The target was the type I restriction enzyme HsdR N-terminal domain-containing protein from Calditrichota bacterium.

Target sequence: MPELSIPIYDFKFDTTSGKPRIFDRLRRKYVALTPEEWVRQNFVQYLVQVLDYPRGLMQIEASITVYNFSRRCDAVLFDRSLQPRMIIECKAPDVTLNERTFEQIAVYNAALKARYLTVTNGRTHYCCRIDYDNQTYKFLPAIPQYNDLEI

Starting binder sequence: MTEEEVEKLHEEMRKEIFKEMDKLKSKENKQAFLWKLLNFTLDFNEEAGKILEEKDPEKKQKMLEKLAKKVIKFEKELKKEIKEARKEEEKQ

Predicted complex (target, then binder):
């Protein structure tokens, strides 16, 4: 499995069917273990266990409907009104992340109007606070603790 | 025209605009064009939502065609603006 810059967490694996599968605790099922899924699973656990993101407000592979169009997101943190607060996009570790990659993802997810957007390949992380009204965004020095997220 | 075809036009437009933006040197220019694209995407999604709520099939079809034309027009105009900004950067 690829080496990541975040902690590696303990998971259940199923290797009996030829291609390995990993147990997703949020979706409560085994899913195919790919390099991208490895990043997603470990990154979500990092948010929950280290940064105190509440598991009950997080969803992996969320389909969010905006004006009856569905958007598929790798992971989402919702606010208590069940609106997206942070969109989390995960890439395989060998995918290069840069500001351009972040910008493409921000445009793709714009209709969700999430205040935070986080993009990771498990080695490099970008986290932005986005202000849609003033048309600005601010890269944060680190992914915030849950209690430090602005409402 | 179908809702899927209009969404595909929008997706292809975004890809083309990013391709043109990659040719810019100035961070300020890239950010300005990024926000124009983002604002169009917000307007597109709002209009698409109105189309999905429309119950009259004939009116719905006209709205889809109008939205598709907006995407095509926006792409043409924004590409022109990006190319002009790129030429201005080359003078410096």
């Amino acid at each position: 499995m690829p080496e990541l810059s975040i902690p590696i967490y303990d998971f259940k694996f199923d290797t009996t069917s030829g291609k390995p599968r990993i147990f997703d605790r949020l979706r409560r099922k085994y899913v195919a273990l790919t390099p991208e899924e490895w990043v997603r699973q470990n990154f979500v656990q990092y948010l929950v266990q280290v940064l105190d993101y509440p598991r009950g407000l997080m969803q992996i592979e969320a389909s969010i409907t905006v004006y009856n169009f569905s958007r598929r997101c790798d992971a989402v943190l919702f606010d208590r009104s069940l609106q997206p607060r942070m969109i989390i996009e995960c890439k395989a570790p060998d995918v290069t992340l840069n500001e351009r990659t972040f910008e493409q993802i921000a445009v793709y997810n714009a209709a969700l109007k999430a205040r935070y957007l986080t993009v990771t390949n498990g080695r490099t992380h970008y986290c932005c606070r986005i202000d849609y009204d003033n048309q600005t965004y601010k890269f944060l020095p680190a992914i915030p603790q849950y209690n430090d997220l602005e409402i | 025209m179908t809702e899927e075809e209009v969404e595909k036009l929008h997706e292809e437009m975004r890809k083309e605009i990013f391709k043109e933006m990659d040719k810019l040197k100035s961070k300020e220019n890239k950010q300005a064009f990024l926000w124009k694209l983002l604002n169009f995407t917000l307007d597109f999604n709002e209009e698409a939502g109105k189309i999905l709520e429309e119950k009259d099939p004939e009116k719905k079809q006209k709205m889809l065609e109008k939205l598709a034309k907006k995407v095509i027009k926006f792409e043409k105009e924004l590409k022109k603006e990006i190319k002009e900004a790129r030429k201005e950067e080359e003078k410096q």

All structures, and all judgments of whether binding rose, fell or held steady, were computed rather than measured.

## Trial 1: Positions 18, 34 and 38

In the F18I + L34T + L38P variant, the predicted interaction with the target was weakened. In the baseline (the best design so far), binder Phe18 lay against target Glu103, Gln104 and Val107, Leu34 against Glu103 and Tyr137, and Leu38 against Ala110 and Tyr132. The variant could not be placed reliably. Smaller side chains may have loosened these contacts, and proline probably disturbed the binder's second helix.

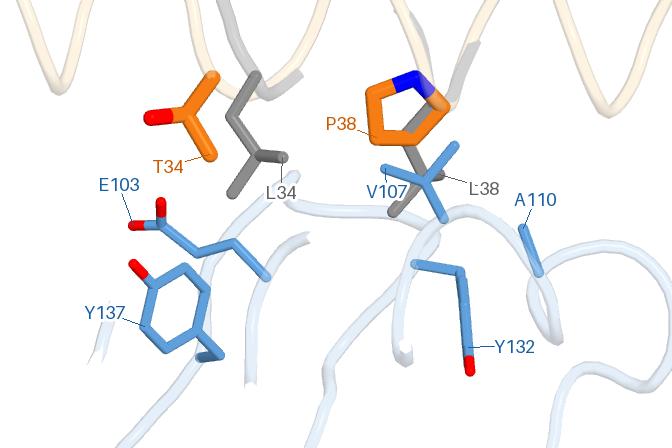
L38P and L34T, laid onto the earlier design's pose near target Glu103, Ala110, Tyr132 and Tyr137, with old side chains gray, new ones orange and target residues blue. Throughout, dashed lines are the polar contacts of just the one model drawn; the text counts only contacts that most of the models share.

## Trial 2: Positions 22 and 52

With D22K + L52I in place, the binder was predicted to underperform the baseline. Binder Asp22 had formed a salt bridge with target Arg100, and Leu52 had rested on target Asn68 and Phe69. No dependable complex emerged, but lysine would have brought a positive charge toward the arginine, a plausible source of repulsion.

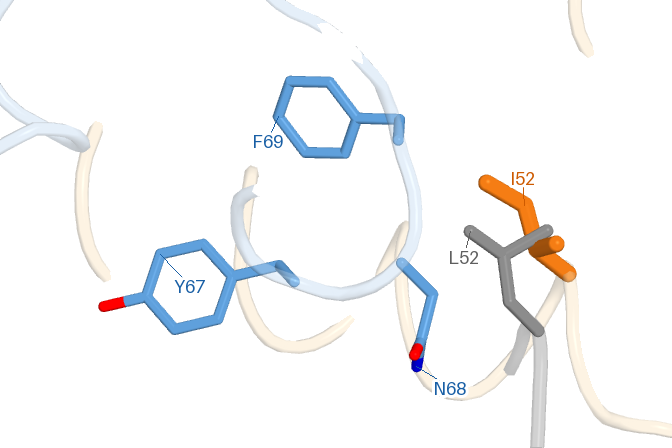
L52I beside target Tyr67, Asn68 and Phe69.

## Trial 3: Positions 31 and 38

With Q31M + L38K applied, expected binding was reduced. Binder Gln31 had only grazed target Tyr137, whereas Leu38 had occupied the largely nonpolar surface of target Ala110 and Tyr132. The new arrangement was uncertain, although that surface seemed a poor home for a charged lysine.

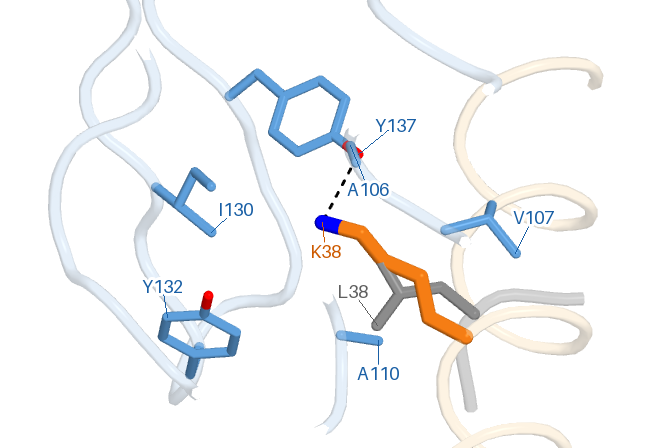
L38K near target Val107, Ala110, Ile130 and Tyr132.

## Trial 4: Positions 18 and 27

F18H + K27N seemed to hurt predicted binding and left the binder's position unresolved. Histidine offered a smaller, more polar ring than Phe18 to target Glu103, Gln104 and Val107. Asparagine removed the positive charge of binder Lys27, which had lightly touched target Glu99. Either could have contributed.

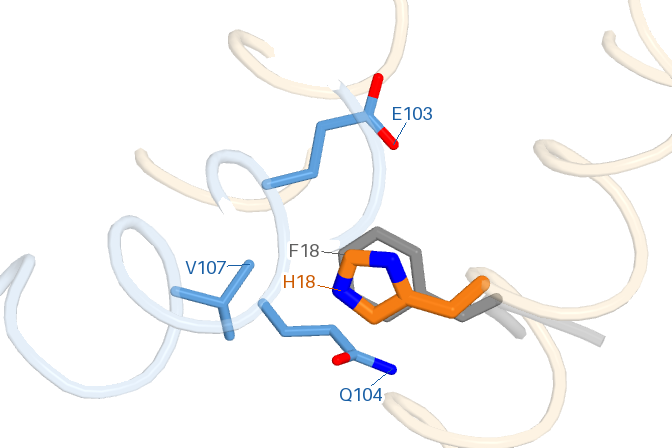
F18H beside target Glu103, Gln104 and Val107.

## Trial 5: Positions 22, 31 and 46

The D22Q + Q31L + E46M variant was dropped, as it was predicted to bind worse. Neutral glutamine could not reproduce the salt bridge from binder Asp22 to target Arg100. Whether Leu31 improved on the faint contact with target Tyr137, or Met46 kept the contact with target Tyr67, was unclear because no trustworthy binding geometry was found.

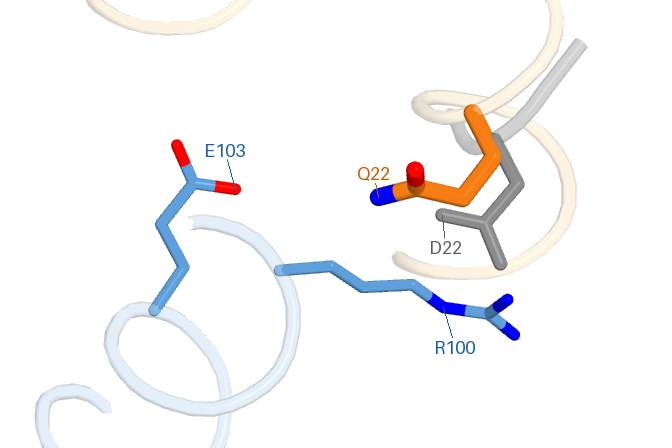
D22Q near target Arg100 and Glu103.

## Trial 6: Positions 41 and 42

Put simply, T41V + L42I made the modelled binder hold the target far more tightly, and this variant became the baseline. Binder Thr41 had merely brushed target Val107 and Ala110, whereas Val41 settled against Val107. Valine has the shape of threonine with a methyl in place of the hydroxyl, which probably suited this hydrophobic patch. Ile42 kept the leucine's contacts with target Ala110 and Lys113.

Elsewhere, binder Glu53 replaced Leu52 against target Asn68, and the salt bridge from binder Glu7 to target Arg71 disappeared. Neither mutation was tested alone, so the credit belonged to the pair.

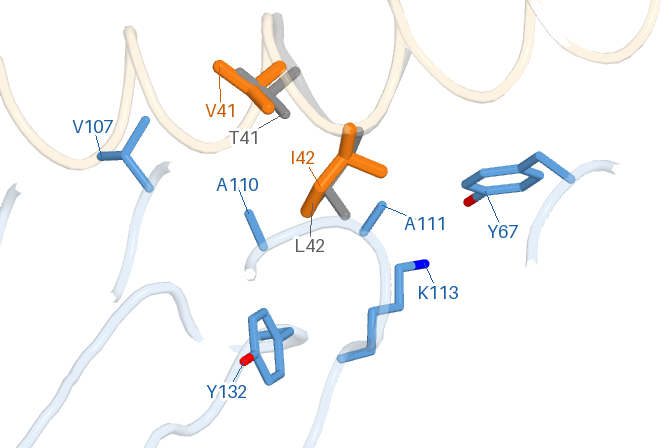
L42I and T41V near target Val107, Ala110 and Lys113.

## Trial 7: Positions 18 and 31

In the F18L + Q31H variant, the computed interaction was weakened. Binder His31 lay against target Tyr137 as the baseline's glutamine did, but Leu18 lost target Glu103 while retaining Gln104 and Val107. Binder Leu38 also left target Ala110 and Tyr132 for Val107, and Val41 moved from Val107 to Ala110. The phenyl ring may therefore have helped seat its neighbors.

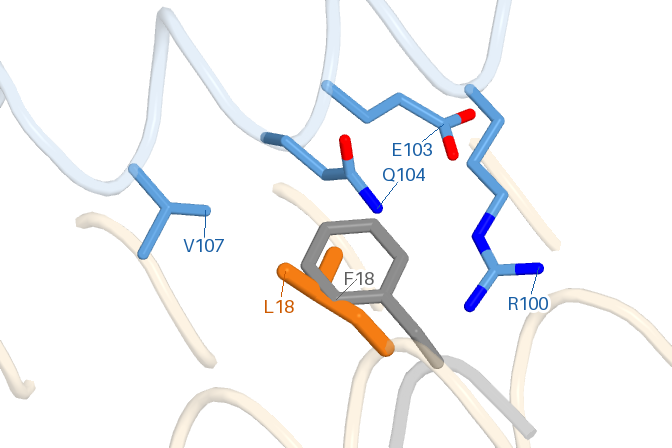
F18L beside target Glu103, Gln104 and Val107.

## Trial 8: Positions 18, 42 and 53

With F18Y + I42V + E53I in place, the binder was predicted to fall far short of the baseline. Binder Tyr18 kept only target Gln104, suggesting that the added hydroxyl was poorly accommodated. The shorter Val42 touched target Ala110 but no longer Lys113. Ile53 stayed against target Asn68 but could not make the glutamate's hydrogen bond.

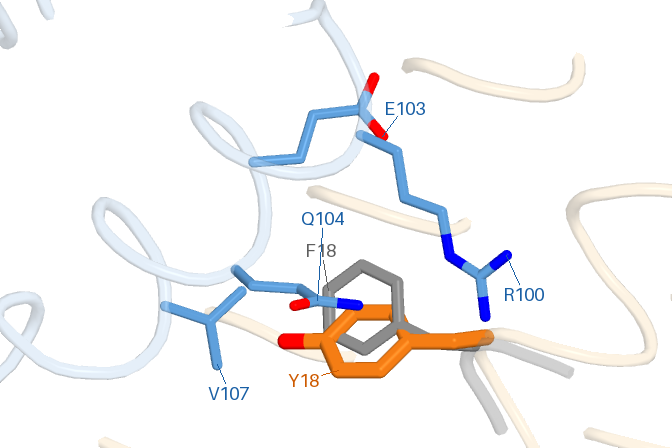
F18Y beside target Glu103, Gln104 and Val107.

## Trial 9: Positions 18, 31 and 34

With F18L + Q31K + L34A applied, expected binding was greatly reduced, and the complex could not be modelled with confidence. Binder Phe18 and Leu34 had both contacted target Glu103, and Gln31 and Leu34 had both contacted target Tyr137. Shrinking two hydrophobic side chains while adding a charge may have undermined both sites at once.

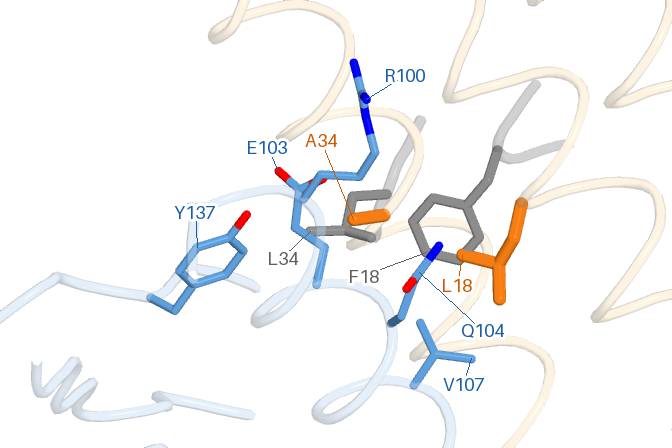
F18L and L34A near target Glu103, Val107 and Tyr137.

## Trial 10: Positions 38, 46 and 48

L38W + E46I + A48S seemed to impair predicted binding. Binder Trp38 kept target Ala110 and Tyr132 and added Ala106 and Ile130. Ile46 still met target Tyr67, and Ser48, like the alanine, made no lasting contact. However, binder Gln31, Asn45 and Leu52 lost touch with target Tyr137, Tyr67 and Phe69, respectively. The bulky indole may have gained local contacts at the expense of the overall fit.

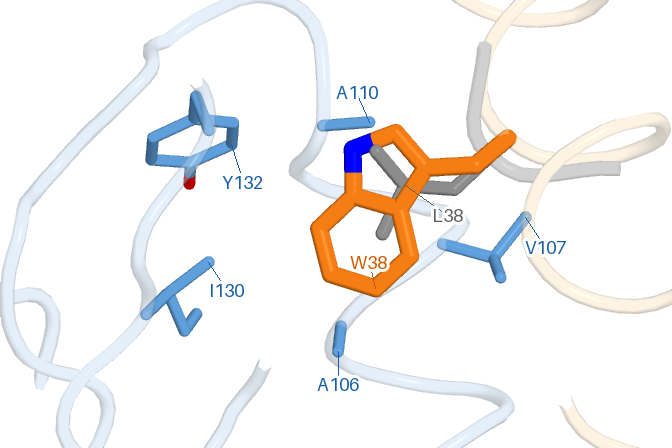
L38W among target Ala106, Ala110, Ile130 and Tyr132.

## Trial 11: Positions 18 and 48

The F18S + A48L variant was set aside, with poorer predicted binding. Binder Ser18 only skimmed target Gln104, and Leu38 and Val41 shifted as in trial 7. Since neither alanine nor leucine at binder position 48 engaged the target steadily, loss of the large nonpolar ring was the likelier cause.

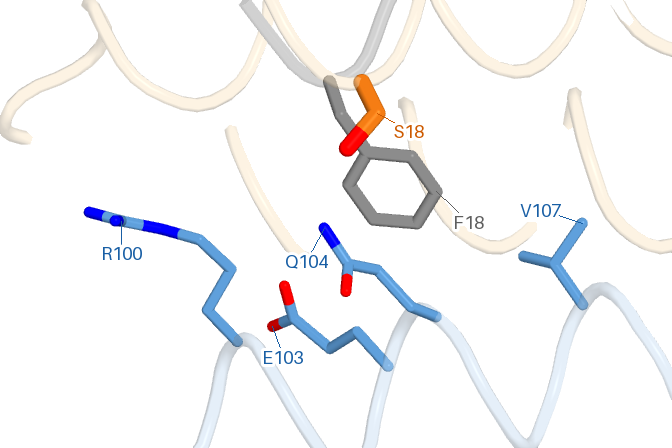
F18S near target Glu103, Gln104 and Val107.

## Trial 12: Positions 18, 48 and 52

In short, F18L + A48W + L52M loosened the binder's predicted grip. Binder Leu18 retained only target Gln104, and Leu38 again abandoned target Ala110 and Tyr132. Trp48 made only glancing contact with target Tyr67 and Phe69, while Met52 exchanged Phe69 for Asn68. Extra bulk here apparently did not compensate for the missing phenylalanine.

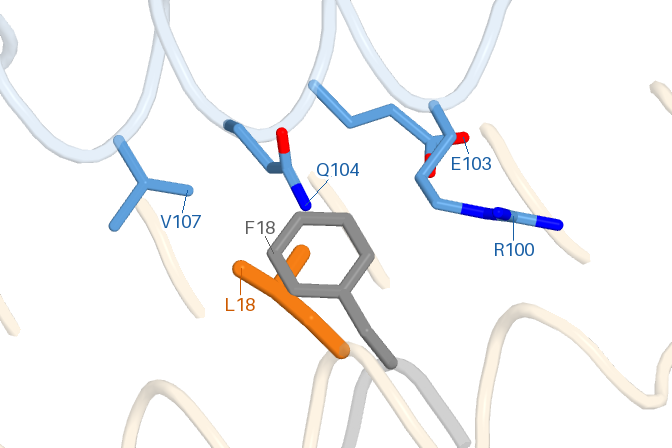
F18L near target Glu103, Gln104 and Val107.

## Trial 13: Positions 14, 34 and 38

In the R14L + L34V + L38I variant, the predicted interaction was strengthened, and all three mutations entered the baseline. Binder Arg14 had scarcely met target Val107 and Tyr108, whereas Leu14 nestled against both. Ile38 added target Val107 while retaining Ala110 and Tyr132, and Val34 kept target Glu103 but released Tyr137.

Binder Lys27 also gained a salt bridge with target Glu99, and Val41 moved from target Val107 to Ala110. Better hydrophobic coverage around Val107 was a reasonable explanation, although no single mutation could be credited.

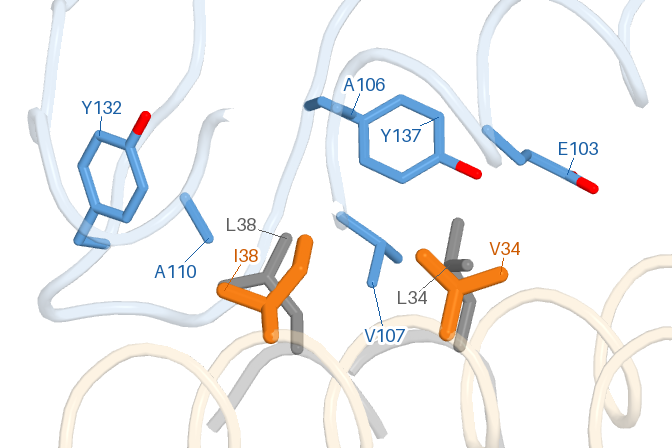
L38I and L34V near target Glu103, Val107, Ala110, Tyr132 and Tyr137.

## Trial 14: Positions 7, 22 and 35

With E7G + D22H + W35E in place, the modelled binder underperformed the baseline. Binder Trp35 had spanned target Ile130, Tyr132, Gln135, Thr136 and Tyr137. Glu35 lost the first two and moved the hydrogen bond from the backbone of Gln135 to that of Tyr137. His22 touched target Arg100 and Gln104 without a salt bridge, and Gly7 gave up a marginal contact with target Phe69.

Binder Lys30 also approached the like-charged Arg100. New hydrogen bonds from binder Gln31 and Asn39 apparently could not offset these changes.

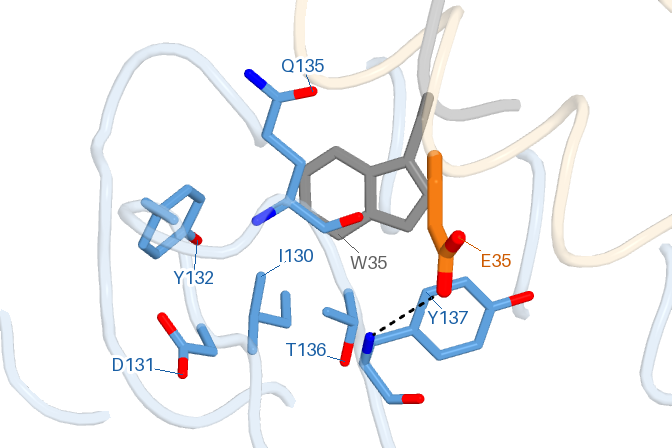
W35E beside target Ile130, Tyr132, Gln135, Thr136 and Tyr137.

## Trial 15: Positions 41, 42 and 53

With V41I + I42E + E53L applied, computed binding was sharply reduced. Binder Glu42 formed a salt bridge with target Lys113 and a hydrogen bond with Tyr67, but left Ala110, as did Ile41, which met Val107 instead. Leu53 touched target Asn68 without the hydrogen bond. Binder Leu14, Ile38 and Asn45 lost target Val107, Tyr132 and Ala111, respectively. The new polar pairings probably did not repay the lost nonpolar contact.

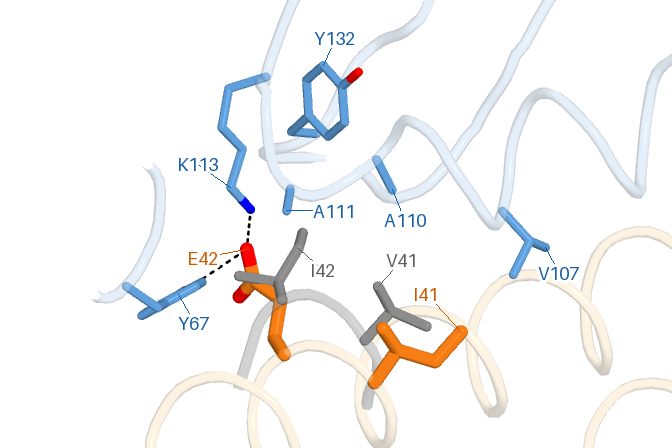
I42E and V41I near target Tyr67, Val107, Ala110 and Lys113.

## What the predictions favored

The best design came from trial 13 and carried R14L + L34V + L38I + T41V + L42I. It had a confidently modelled interface and was predicted to bind far better than the starting binder.

Final binder sequence: MTEEEVEKLHEEMLKEIFKEMDKLKSKENKQAFVWKLINFVIDFNEEAGKILEEKDPEKKQKMLEKLAKKVIKFEKELKKEIKEARKEEEKQ

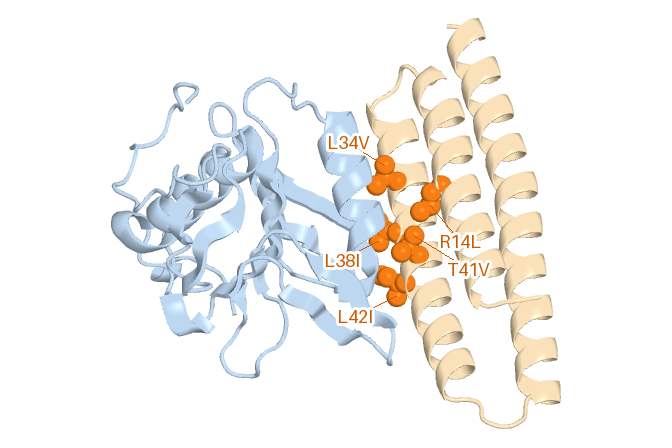
The whole final complex, with the target pale blue, the binder pale orange and side chains that differ from the start as orange spheres.

Because mutations were always combined, preferences at single positions remained inferences. The predictions favored medium-sized aliphatic side chains around target Val107, Tyr108, Ala110 and Ala111, chiefly binder Leu14, Leu37, Ile38, Val41 and Ile42, with Asn45 against Ala111 and Val34 nearby against Glu103. Two binder aromatics flanked this patch: Phe18 across target Glu103, Gln104 and Val107, and Trp35 across target Ile130, Tyr132 and Gln135 to Tyr137. At the edges, they favored complementary polar groups, pairing binder Asp22, Lys27 and Glu53 with target Arg100, Glu99 and Asn68, respectively.

The changes to avoid, as the predictions had it, were replacing Phe18 or Trp35, removing the negative charge at 22, and making 53 nonpolar. Proline, lysine or tryptophan at 38, alanine or threonine at 34, and valine or glutamate at 42 also appeared only in poorer variants. Added bulk or new polar bonds brought no predicted gain when the surrounding hydrophobic fit was lost.